Target, the bacterial malonate decarboxylase acyl carrier protein: MTKRGYVGVVASGDLEILVEPSPNDIAQVTIRTQTEGFGPIWQAIFDRFFQDNNIAAQIQINDFGATPGVVNLRLAQVVEVID

Starting antibody Fv (heavy chain H: and light chain L:, each numbered sequentially; target residues carry no prefix): VH: QVQLVQSGAEVKKPGASVKVSCKAFGYTSDNPLMHWVRQAPGQGLEWVGWINIKKDIPRYAQKFQGRVTMTRDTSISTAYMELSRLRSDDTAVYYCARAESEGFPFGFAYWGQGTMVTVSS VL: DIQMTQSPSSVSASVGDRVTIACQASQSVDDFLNWYQQRPGKAPQLLIYKLSSLGSGVPSRFSGSGSGTDFTLTINSLQPEDFATYYCQQFYDYPLTFGGGTKLEIK

Folding the sequences together gives this model.
């Protein structure tokens, strides 16, 4: 991928995602979240995302209390924007 | 050891407001969400919303948007749910609930004892 | 909203029986489903989280299974304390929603 992508909203129960090309050709995810202790669920979502999408990208997330369904929706939108 | 203690039963007329409190004892989780769930007599459970007690930011089920306000007072470890313009179908037991600390903010491991709110003319 | 439908609404069983309770979601919720037990006059208690994980202190006679839209709570060898109402709850999407409940009664 060669361009940035931005999706989502700064709203309670949602998230925003910034995707950038990886400078070292590896996948990286940084999460700032309002619902700490959610780490294993985040990990499971991203493990599945990178299995399904062969992307070397930097992904930055600001989370405002998203459920797994909201996260999956925004990730799917990111894939559409960067393709 | 974790305990959520709620305020006492309330009887209200239609059109009034009610404010239910929930005081937390012994809670050491980093998960900041206090959920509110209600149960009408003889009925199932209905999620009302949550408040992030660290950030003072709520999220409400759309059904309650505009009538519910969730707040907190961290100095006394207490969360509040206020419901306005009460109707007879708001008659229910109102519960506060919280998750355990690790990886699961939407599983309600700790519950208050419930607060009966009765709305009748 | 994701509608959660439980069946049956009630079931009568004897101590020692095996009981299954069904829960169906109106759309896929993957494995993001919990089960709660509620005894009469008490608050609910978390029984099973994220499909099949037992809550703290929950006996191994309880198990959860299923995927996507169809889920089952199984209780092996019923005990007297298991006579209660059981609720499923999805946490895949807002609003968080519960099933209508299944009341388990002594026969």
């Amino acid at each position: 991928m060669t361009k940035r992508g931005y999706v989502g909203v700064v709203a309670s129960g949602d998230l925003e995602i910034l995707v950038e090309p990886s400078p070292n050709d590896i996948a990286q995810v940084t999460i700032r979240t309002q619902t700490e202790g959610f780490g294993p669920i985040w990990q499971a979502i991203f493990d599945r995302f990178f299995q399904d999408n062969n992307i070397a990208a930097q992904i930055q997330i600001n989370d405002f209390g998203a459920t797994p369904g909201v996260v999956n929706l925004r990730l799917a939108q990111v894939v559409e924007v960067i393709d | 050891q974790v305990q959520l203690v709620q305020s006492g039963a309330e009887v209200k007329k239609p059109g009034a407001s009610v404010k239910v409190s929930c005081k937390a004892f012994g809670y050491t989780s980093d998960n900041p969400l206090m959920h509110w769930v209600r149960q009408a007599p003889g009925q199932g459970l209905e999620w009302v919303g949550w408040i992030n007690i660290k950030k003072d930011i709520p999220r409400y089920a759309q059904k309650f948007q505009g009538r519910v306000t969730m707040t907190r007072d961290t100095s006394i470890s207490t969360a509040y749910m206020e419901l306005s313009r009460l109707r007879s179908d708001d008659t229910a037991v109102y519960y506060c609930a919280r998750a355990e600390s690790e990886g699961f903010p939407f599983g309600f491991a700790y519950w208050g004892q419930g607060t009966m709110v009765t709305v009748s003319s | 909203d994701i509608q959660m439908t439980q069946s049956p609404s009630s079931v009568s069983a004897s101590v020692g029986d095996r009981v299954t309770i069904a829960c169906q979601a109106s759309q896929s919720v993957d494995d993001f489903l919990n089960w709660y037990q509620q005894r009469p006059g008490k608050a609910p208690q978390l029984l099973i989280y994220k499909l099949s994980s037992l809550g703290s202190g929950v006996p191994s006679r309880f198990s959860g299974s299923g995927s996507g839209t169809d889920f089952t709570l199984t209780i092996n060898s019923l005990q007297p304390e298991d006579f209660a109402t059981y609720y499923c709850q999805q946490f895949y999407d807002y609003p968080l929603t519960f099933g209508g409940g299944t009341k388990l009664e002594i026969k």

All structures and binding effects reported here were computed, and none was measured.

## Mutant 1

H:N31→H replaced a CDR-H1 residue that grazed E36, and L:D30→Y replaced a CDR-L1 aspartate that formed a salt bridge with R48. The pair was predicted to be neutral, so the starting design remained the baseline. The histidine hydrogen-bonded to the E36 backbone and lay against G37, the tyrosine rested on R48, and H:F106 reached A66. These gains may have merely offset the lost salt bridge.

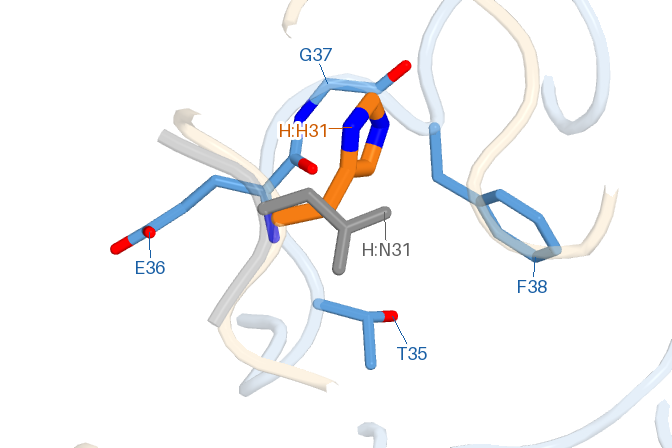
H:N31→H, with the old side chain in gray, the new one in orange, and target residues T35, E36, G37 and F38 in blue. Only one of the repeated predictions is pictured each time, with dashes for its possible hydrogen bonds; only those that persist from model to model count as bonds in the text.

## Mutant 2

L:Y92→G removed a CDR-L3 side chain that sat against P68 and G69, at a position whose backbone hydrogen-bonded to T67 and G69. This was predicted to diminish binding and was dropped. The complex could not be modelled reliably. Glycine probably gave up the ring's packing and loosened the backbone that made those bonds.

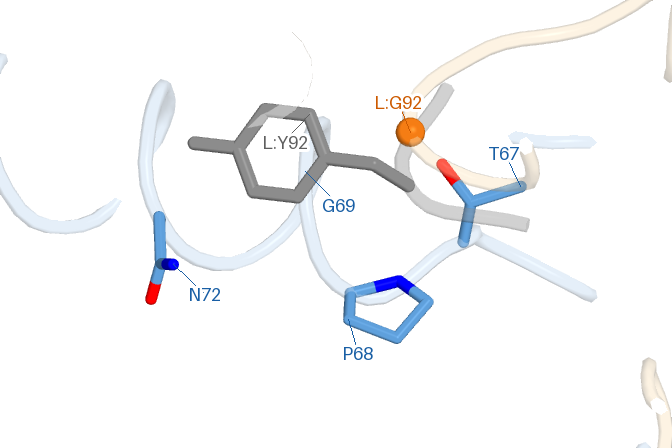
L:Y92→G with target residues T67, P68, G69 and N72.

## Mutant 3

L:F32→L in CDR-L1 and L:Y92→M exchanged two aromatic residues that both leaned on P68. Together they were predicted to be deleterious, and the baseline stood. No dependable pose emerged. Flat rings may cover a proline better than aliphatic chains do, though the two effects could not be separated.

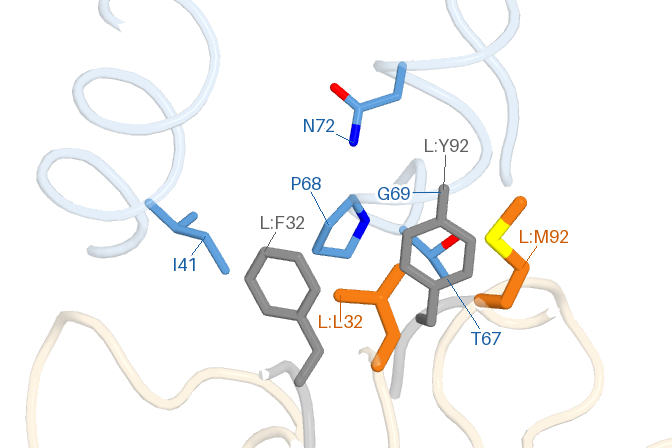
L:Y92→M and L:F32→L with target residues I41, T67, P68, G69 and N72.

## Mutant 4

H:K55→S shortened a CDR-H2 lysine that brushed Q34, while H:F104→S removed a CDR-H3 ring in marginal contact with G37 and F38. The mutant was predicted to boost binding and became the baseline. H:S55 still only brushed Q34, and H:S104 had no lasting contact, so new contacts did not explain the gain. Shedding bulky, little-used side chains may have helped the loops settle.

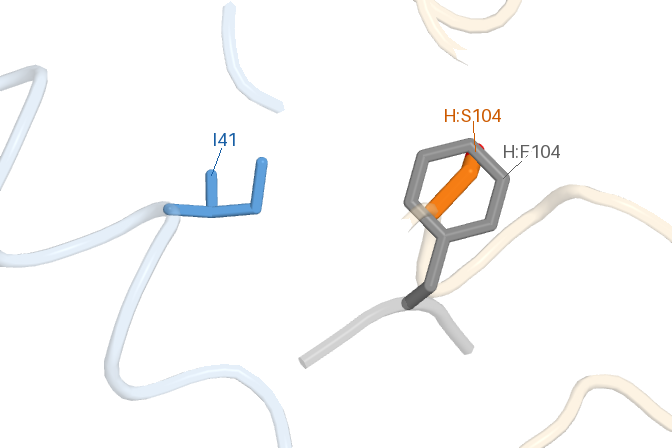
H:F104→S with target residue I41.

## Mutant 5

H:G103→F added a ring to a CDR-H3 glycine that just reached I41, and L:Y92→F took the hydroxyl off the tyrosine over P68 and G69. The combination was predicted to diminish binding, and neither substitution was kept. H:F103 only skimmed G37. L:F92 retained both backbone hydrogen bonds and the G69 contact but no longer covered P68. Either that loss or the added bulk in CDR-H3 could have been responsible.

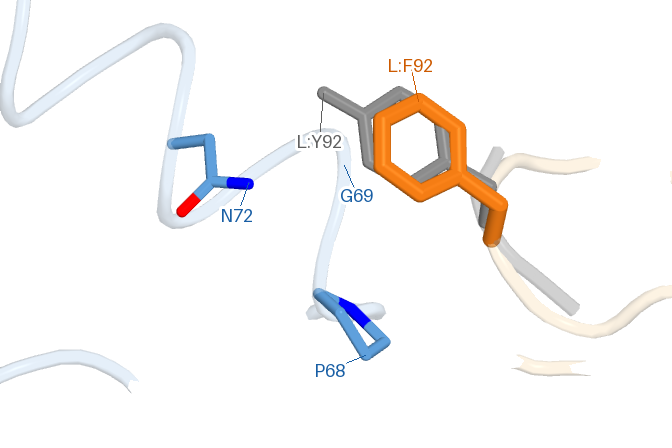
L:Y92→F with target residues P68, G69 and N72.

## Mutant 6

H:S101→N changed a CDR-H3 serine lightly touching G37, and L:F32→I changed a ring resting on P68. This pair was predicted to be deleterious and was set aside. The asparagine bonded to the E36 backbone and met G37, while the isoleucine stayed on P68. Two neighbors traded partners: L:F91 moved from P68 to T67, and H:F106 left T67 and gained I41 and P68. The altered packing may have cost more than the new hydrogen bond supplied.

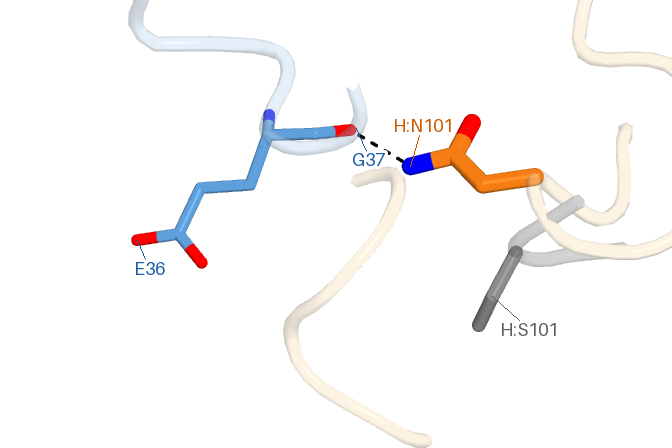
H:S101→N with target residues E36 and G37.

## Mutant 7

H:L33→P replaced the CDR-H1 leucine lying against T35, alongside L:Y92→F at the P68 and G69 contact. The mutant was predicted to diminish binding sharply and was discarded. Its placement on the target was uncertain. Because L:F92 had allowed a defined pose in mutant 5, the proline was the likelier culprit, perhaps by distorting the backbone, but it was not tested alone.

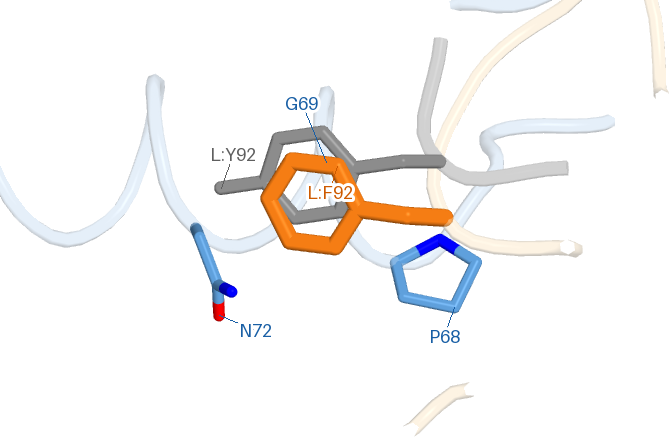
The L:Y92→F substitution shown with target residues P68, G69 and N72.

## Mutant 8

H:S101→D put a charge on the serine that grazed G37, and L:D30→E lengthened the acid paired with R48. The result was predicted to be neutral, leaving the baseline unchanged. H:D101 still made little contact with G37. L:E30 kept the salt bridge and added a hydrogen bond to N72, which may have been worth little because water competes for such polar groups.

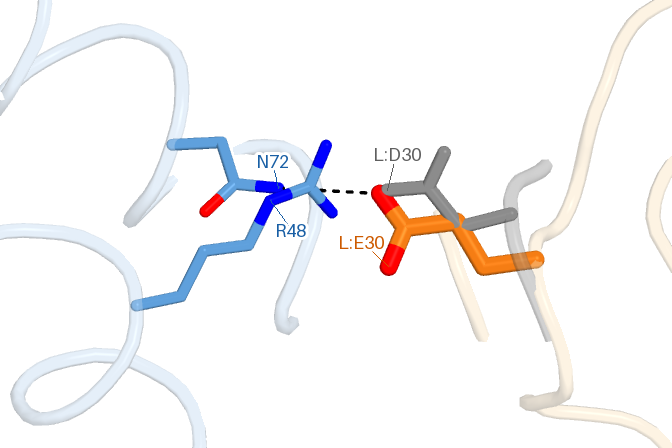
L:D30→E with target residues R48 and N72.

## Mutant 9

H:P32→Y replaced a CDR-H1 proline resting on T35, and H:F106→P replaced a CDR-H3 ring spanning F38 and T67. The two were predicted to be deleterious together and were not adopted. No trustworthy pose was obtained. Losing the ring against F38 was a plausible cause, although either substitution could have reshaped its loop.

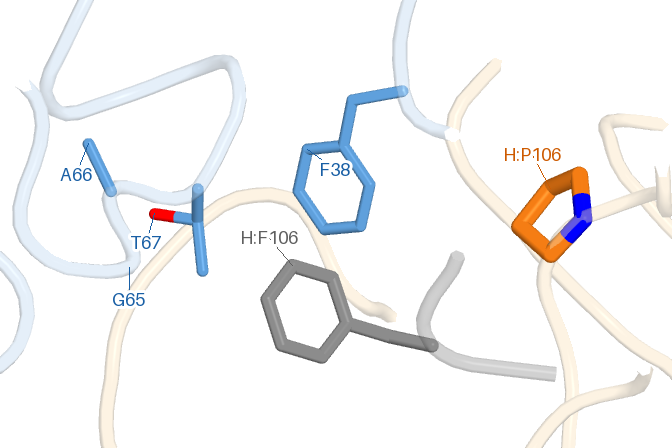
H:F106→P laid onto the earlier design's pose, with target residues F38, G65, A66 and T67.

## Mutant 10

H:P32→Y again replaced the proline on T35, now with H:I57→Q at a CDR-H2 position that skimmed S12. This pairing was predicted to be beneficial, and both substitutions entered the baseline. H:Y32 had no persistent target contact, and H:Q57 still only skimmed S12. Elsewhere, H:N31 settled against E36, L:F32 and L:F91 reached I41, and H:R59 lost G13. The benefit was probably indirect, and it pointed to H:F106→P as the likelier problem in mutant 9.

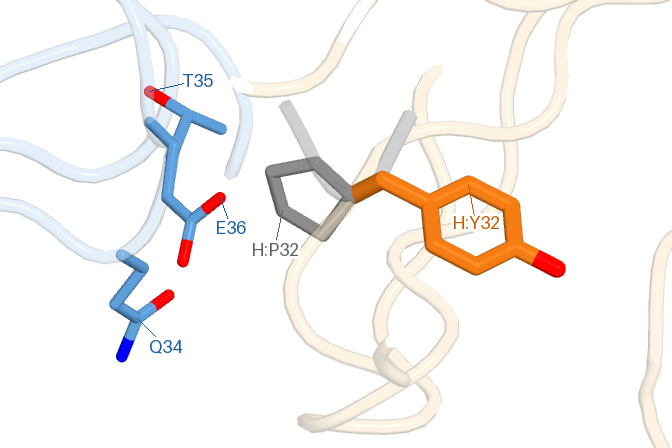
H:P32→Y with target residues Q34, T35 and E36.

## Mutant 11

L:Y92→S shrank the tyrosine that covered P68 and G69 and, in this baseline, also hydrogen-bonded to N72. It was predicted to diminish binding, so the tyrosine stayed. Serine preserved the backbone bonds to T67 and G69 but lost the packing and the N72 bond, and L:F32 came away from I41. As with glycine, the side chain's own contacts appeared to be missed.

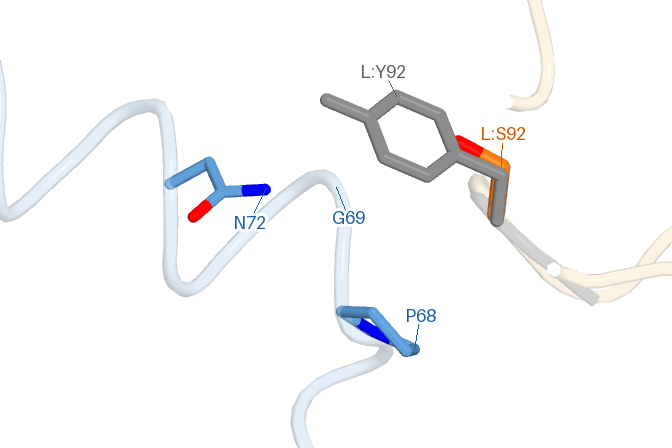
L:Y92→S with target residues P68, G69 and N72.

## Mutant 12

H:L33→F enlarged the leucine that lay against T35. This single substitution was predicted to boost binding greatly and became part of the baseline. The phenylalanine pressed against Q34 and G65 while H:P105 picked up T35, although the contacts of H:N31 with E36 and L:F91 with I41 lapsed. The ring seemed to bridge two target loops in a way leucine had not, with the absence of a side chain on G65 allowing a close approach.

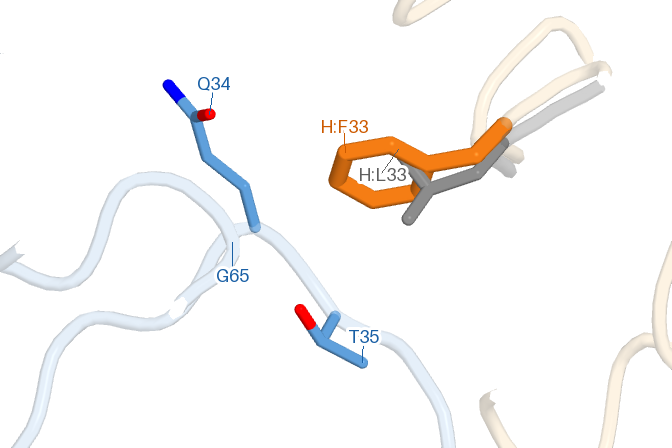
H:L33→F with target residues Q34, T35 and G65.

## Mutant 13

H:S55→Y enlarged a serine that by now had no stable contact, and H:G103→R replaced a glycine that grazed G37. The mutant was predicted to be neutral and was not carried forward. The tyrosine lay against Q34, whereas the arginine found no steady partner. Both positions were probably peripheral enough to accept these larger residues without profiting from them.

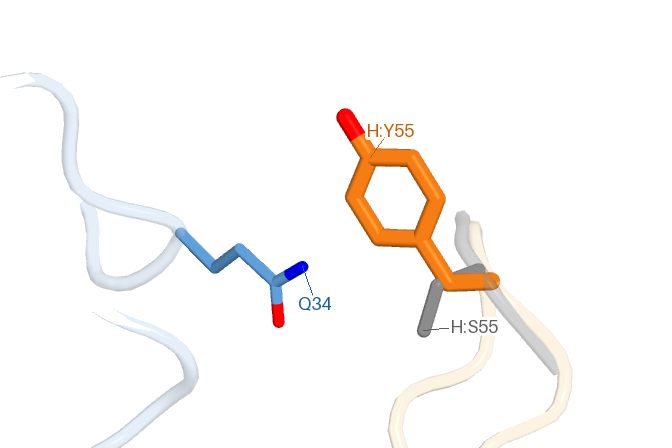
H:S55→Y with target residue Q34.

## Mutant 14

H:S55→F placed a ring on the same unengaged serine, with no other change. It was predicted to be neutral, and the serine was retained. Phenylalanine met Q34 as tyrosine had. Covering that polar side chain from this position apparently added little.

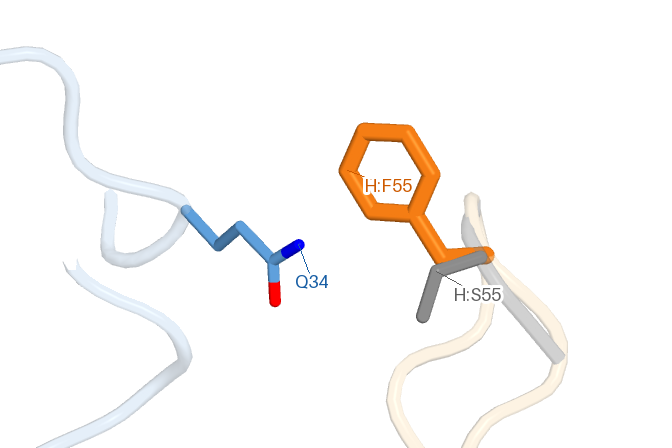
H:S55→F with target residue Q34.

## Mutant 15

H:N52→D altered a CDR-H2 asparagine hydrogen-bonded to Q34, and L:D30→E extended an aspartate that now only brushed N72. The pair was predicted to be deleterious, and the baseline held. H:D52 lost the hydrogen bond and scarcely reached Q34, while L:E30 bonded to N72. Since L:D30→E had belonged to a neutral pair earlier, suspicion fell on H:D52, whose carboxylate cannot donate a hydrogen bond as an amide can.

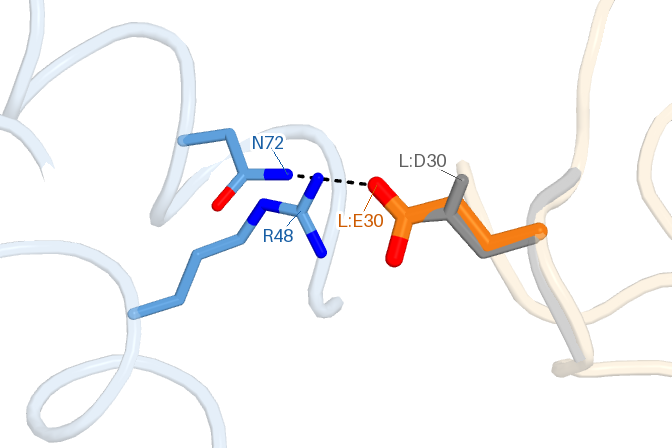
The L:D30→E substitution shown with target residues R48 and N72.

## Mutant 16

H:P58→T replaced a CDR-H2 proline whose backbone bonded to S12, and H:E102→P replaced a CDR-H3 glutamate at the edge of G37. This was predicted to diminish binding, and both were dropped. The S12 bond survived, H:P102 made no lasting contact, and H:S101 gained a hydrogen bond to E36. The contacts did not account for the decline, but removing one proline and adding another may have changed the loops' preferred shapes.

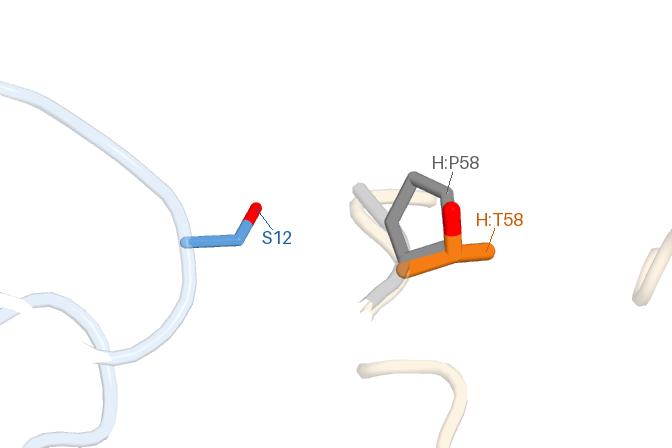
H:P58→T with target residue S12.

## Mutant 17

H:N52→Q lengthened the amide bonded to Q34, and H:Q57→S shortened a residue that skimmed S12. The combination was predicted to be deleterious and was not kept. H:Q52 lay against Q34 and bonded to its backbone, while H:S57 remained marginal. Taken with mutant 15, this suggested that H:N52 suited the site in both length and chemistry, though it was never changed alone.

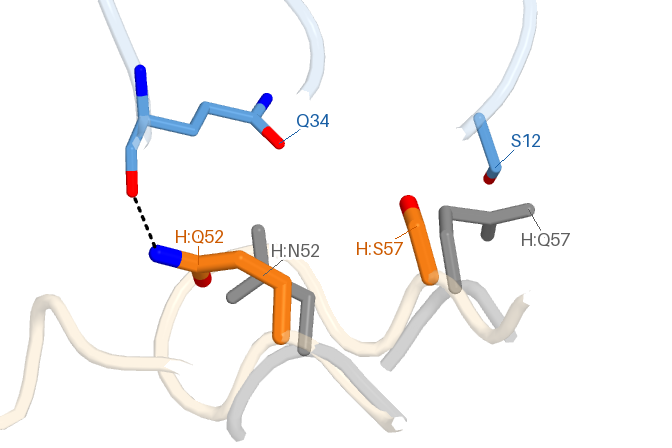
H:N52→Q and H:Q57→S with target residues S12 and Q34.

## Mutant 18

H:R59→Q replaced a CDR-H2 arginine that rested on S12 and hydrogen-bonded to its backbone. The substitution was predicted to diminish binding, so arginine remained. Glutamine kept the packing but lost the bond, and a new backbone bond between H:S101 and G37 did not compensate. Arginine's reach and hydrogen-bond donors probably suited this loop better.

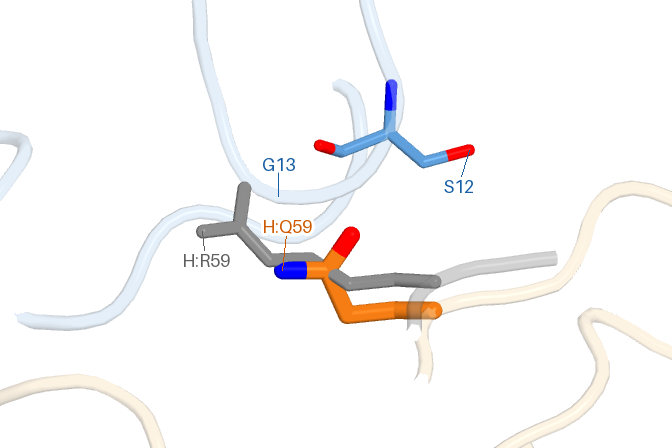
H:R59→Q with target residues S12 and G13.

## Final design

Mutant 12 was the best design overall and was predicted to bind far better than the start. It carried H:P32→Y, H:L33→F, H:K55→S, H:I57→Q and H:F104→S, with the light chain unchanged, and its interface was modelled with confidence.

Final sequence: VH: QVQLVQSGAEVKKPGASVKVSCKAFGYTSDNYFMHWVRQAPGQGLEWVGWINIKSDQPRYAQKFQGRVTMTRDTSISTAYMELSRLRSDDTAVYYCARAESEGSPFGFAYWGQGTMVTVSS VL: DIQMTQSPSSVSASVGDRVTIACQASQSVDDFLNWYQQRPGKAPQLLIYKLSSLGSGVPSRFSGSGSGTDFTLTINSLQPEDFATYYCQQFYDYPLTFGGGTKLEIK

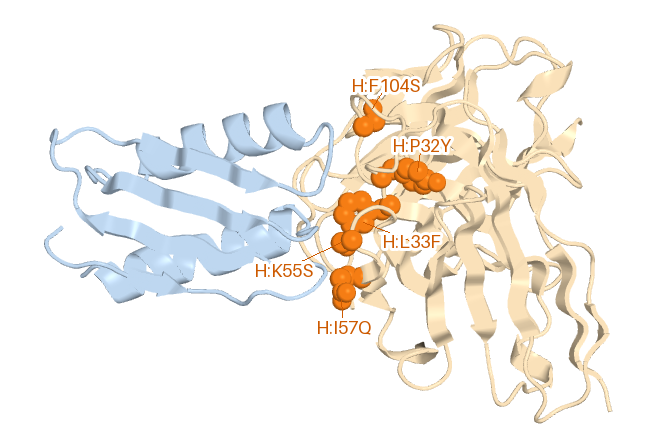
The whole final complex, with the target in pale blue, the binder in pale orange, and side chains that differ from the start as orange spheres.

The predictions favored aromatic rings laid over the target's G65 to G69 stretch and the nearby Q34, F38 and I41. The clearest cases, each tested alone, were H:F33 across Q34 and G65, and L:Y92 on P68 and G69 with hydrogen bonds to T67, G69 and N72. Paired substitutions also supported keeping H:F106 on F38 and T67, and L:F32 on P68. H:W50, H:P105, L:K50 and L:Y94 contacted the target too, but were never varied.

At the S12 and Q34 loops, the predictions favored polar side chains of suitable reach: the long H:R59 for the S12 backbone and, less certainly, the short, uncharged H:N52 for Q34. Small serines sufficed at H:55 and H:104, and mutants that added contacts at H:31, H:55 or L:30 brought no predicted gain. The predictions argued against shrinking L:Y92 or shortening H:R59 and, on the weaker evidence of pairs, against making L:F32 aliphatic or placing proline at H:33, H:102 or H:106.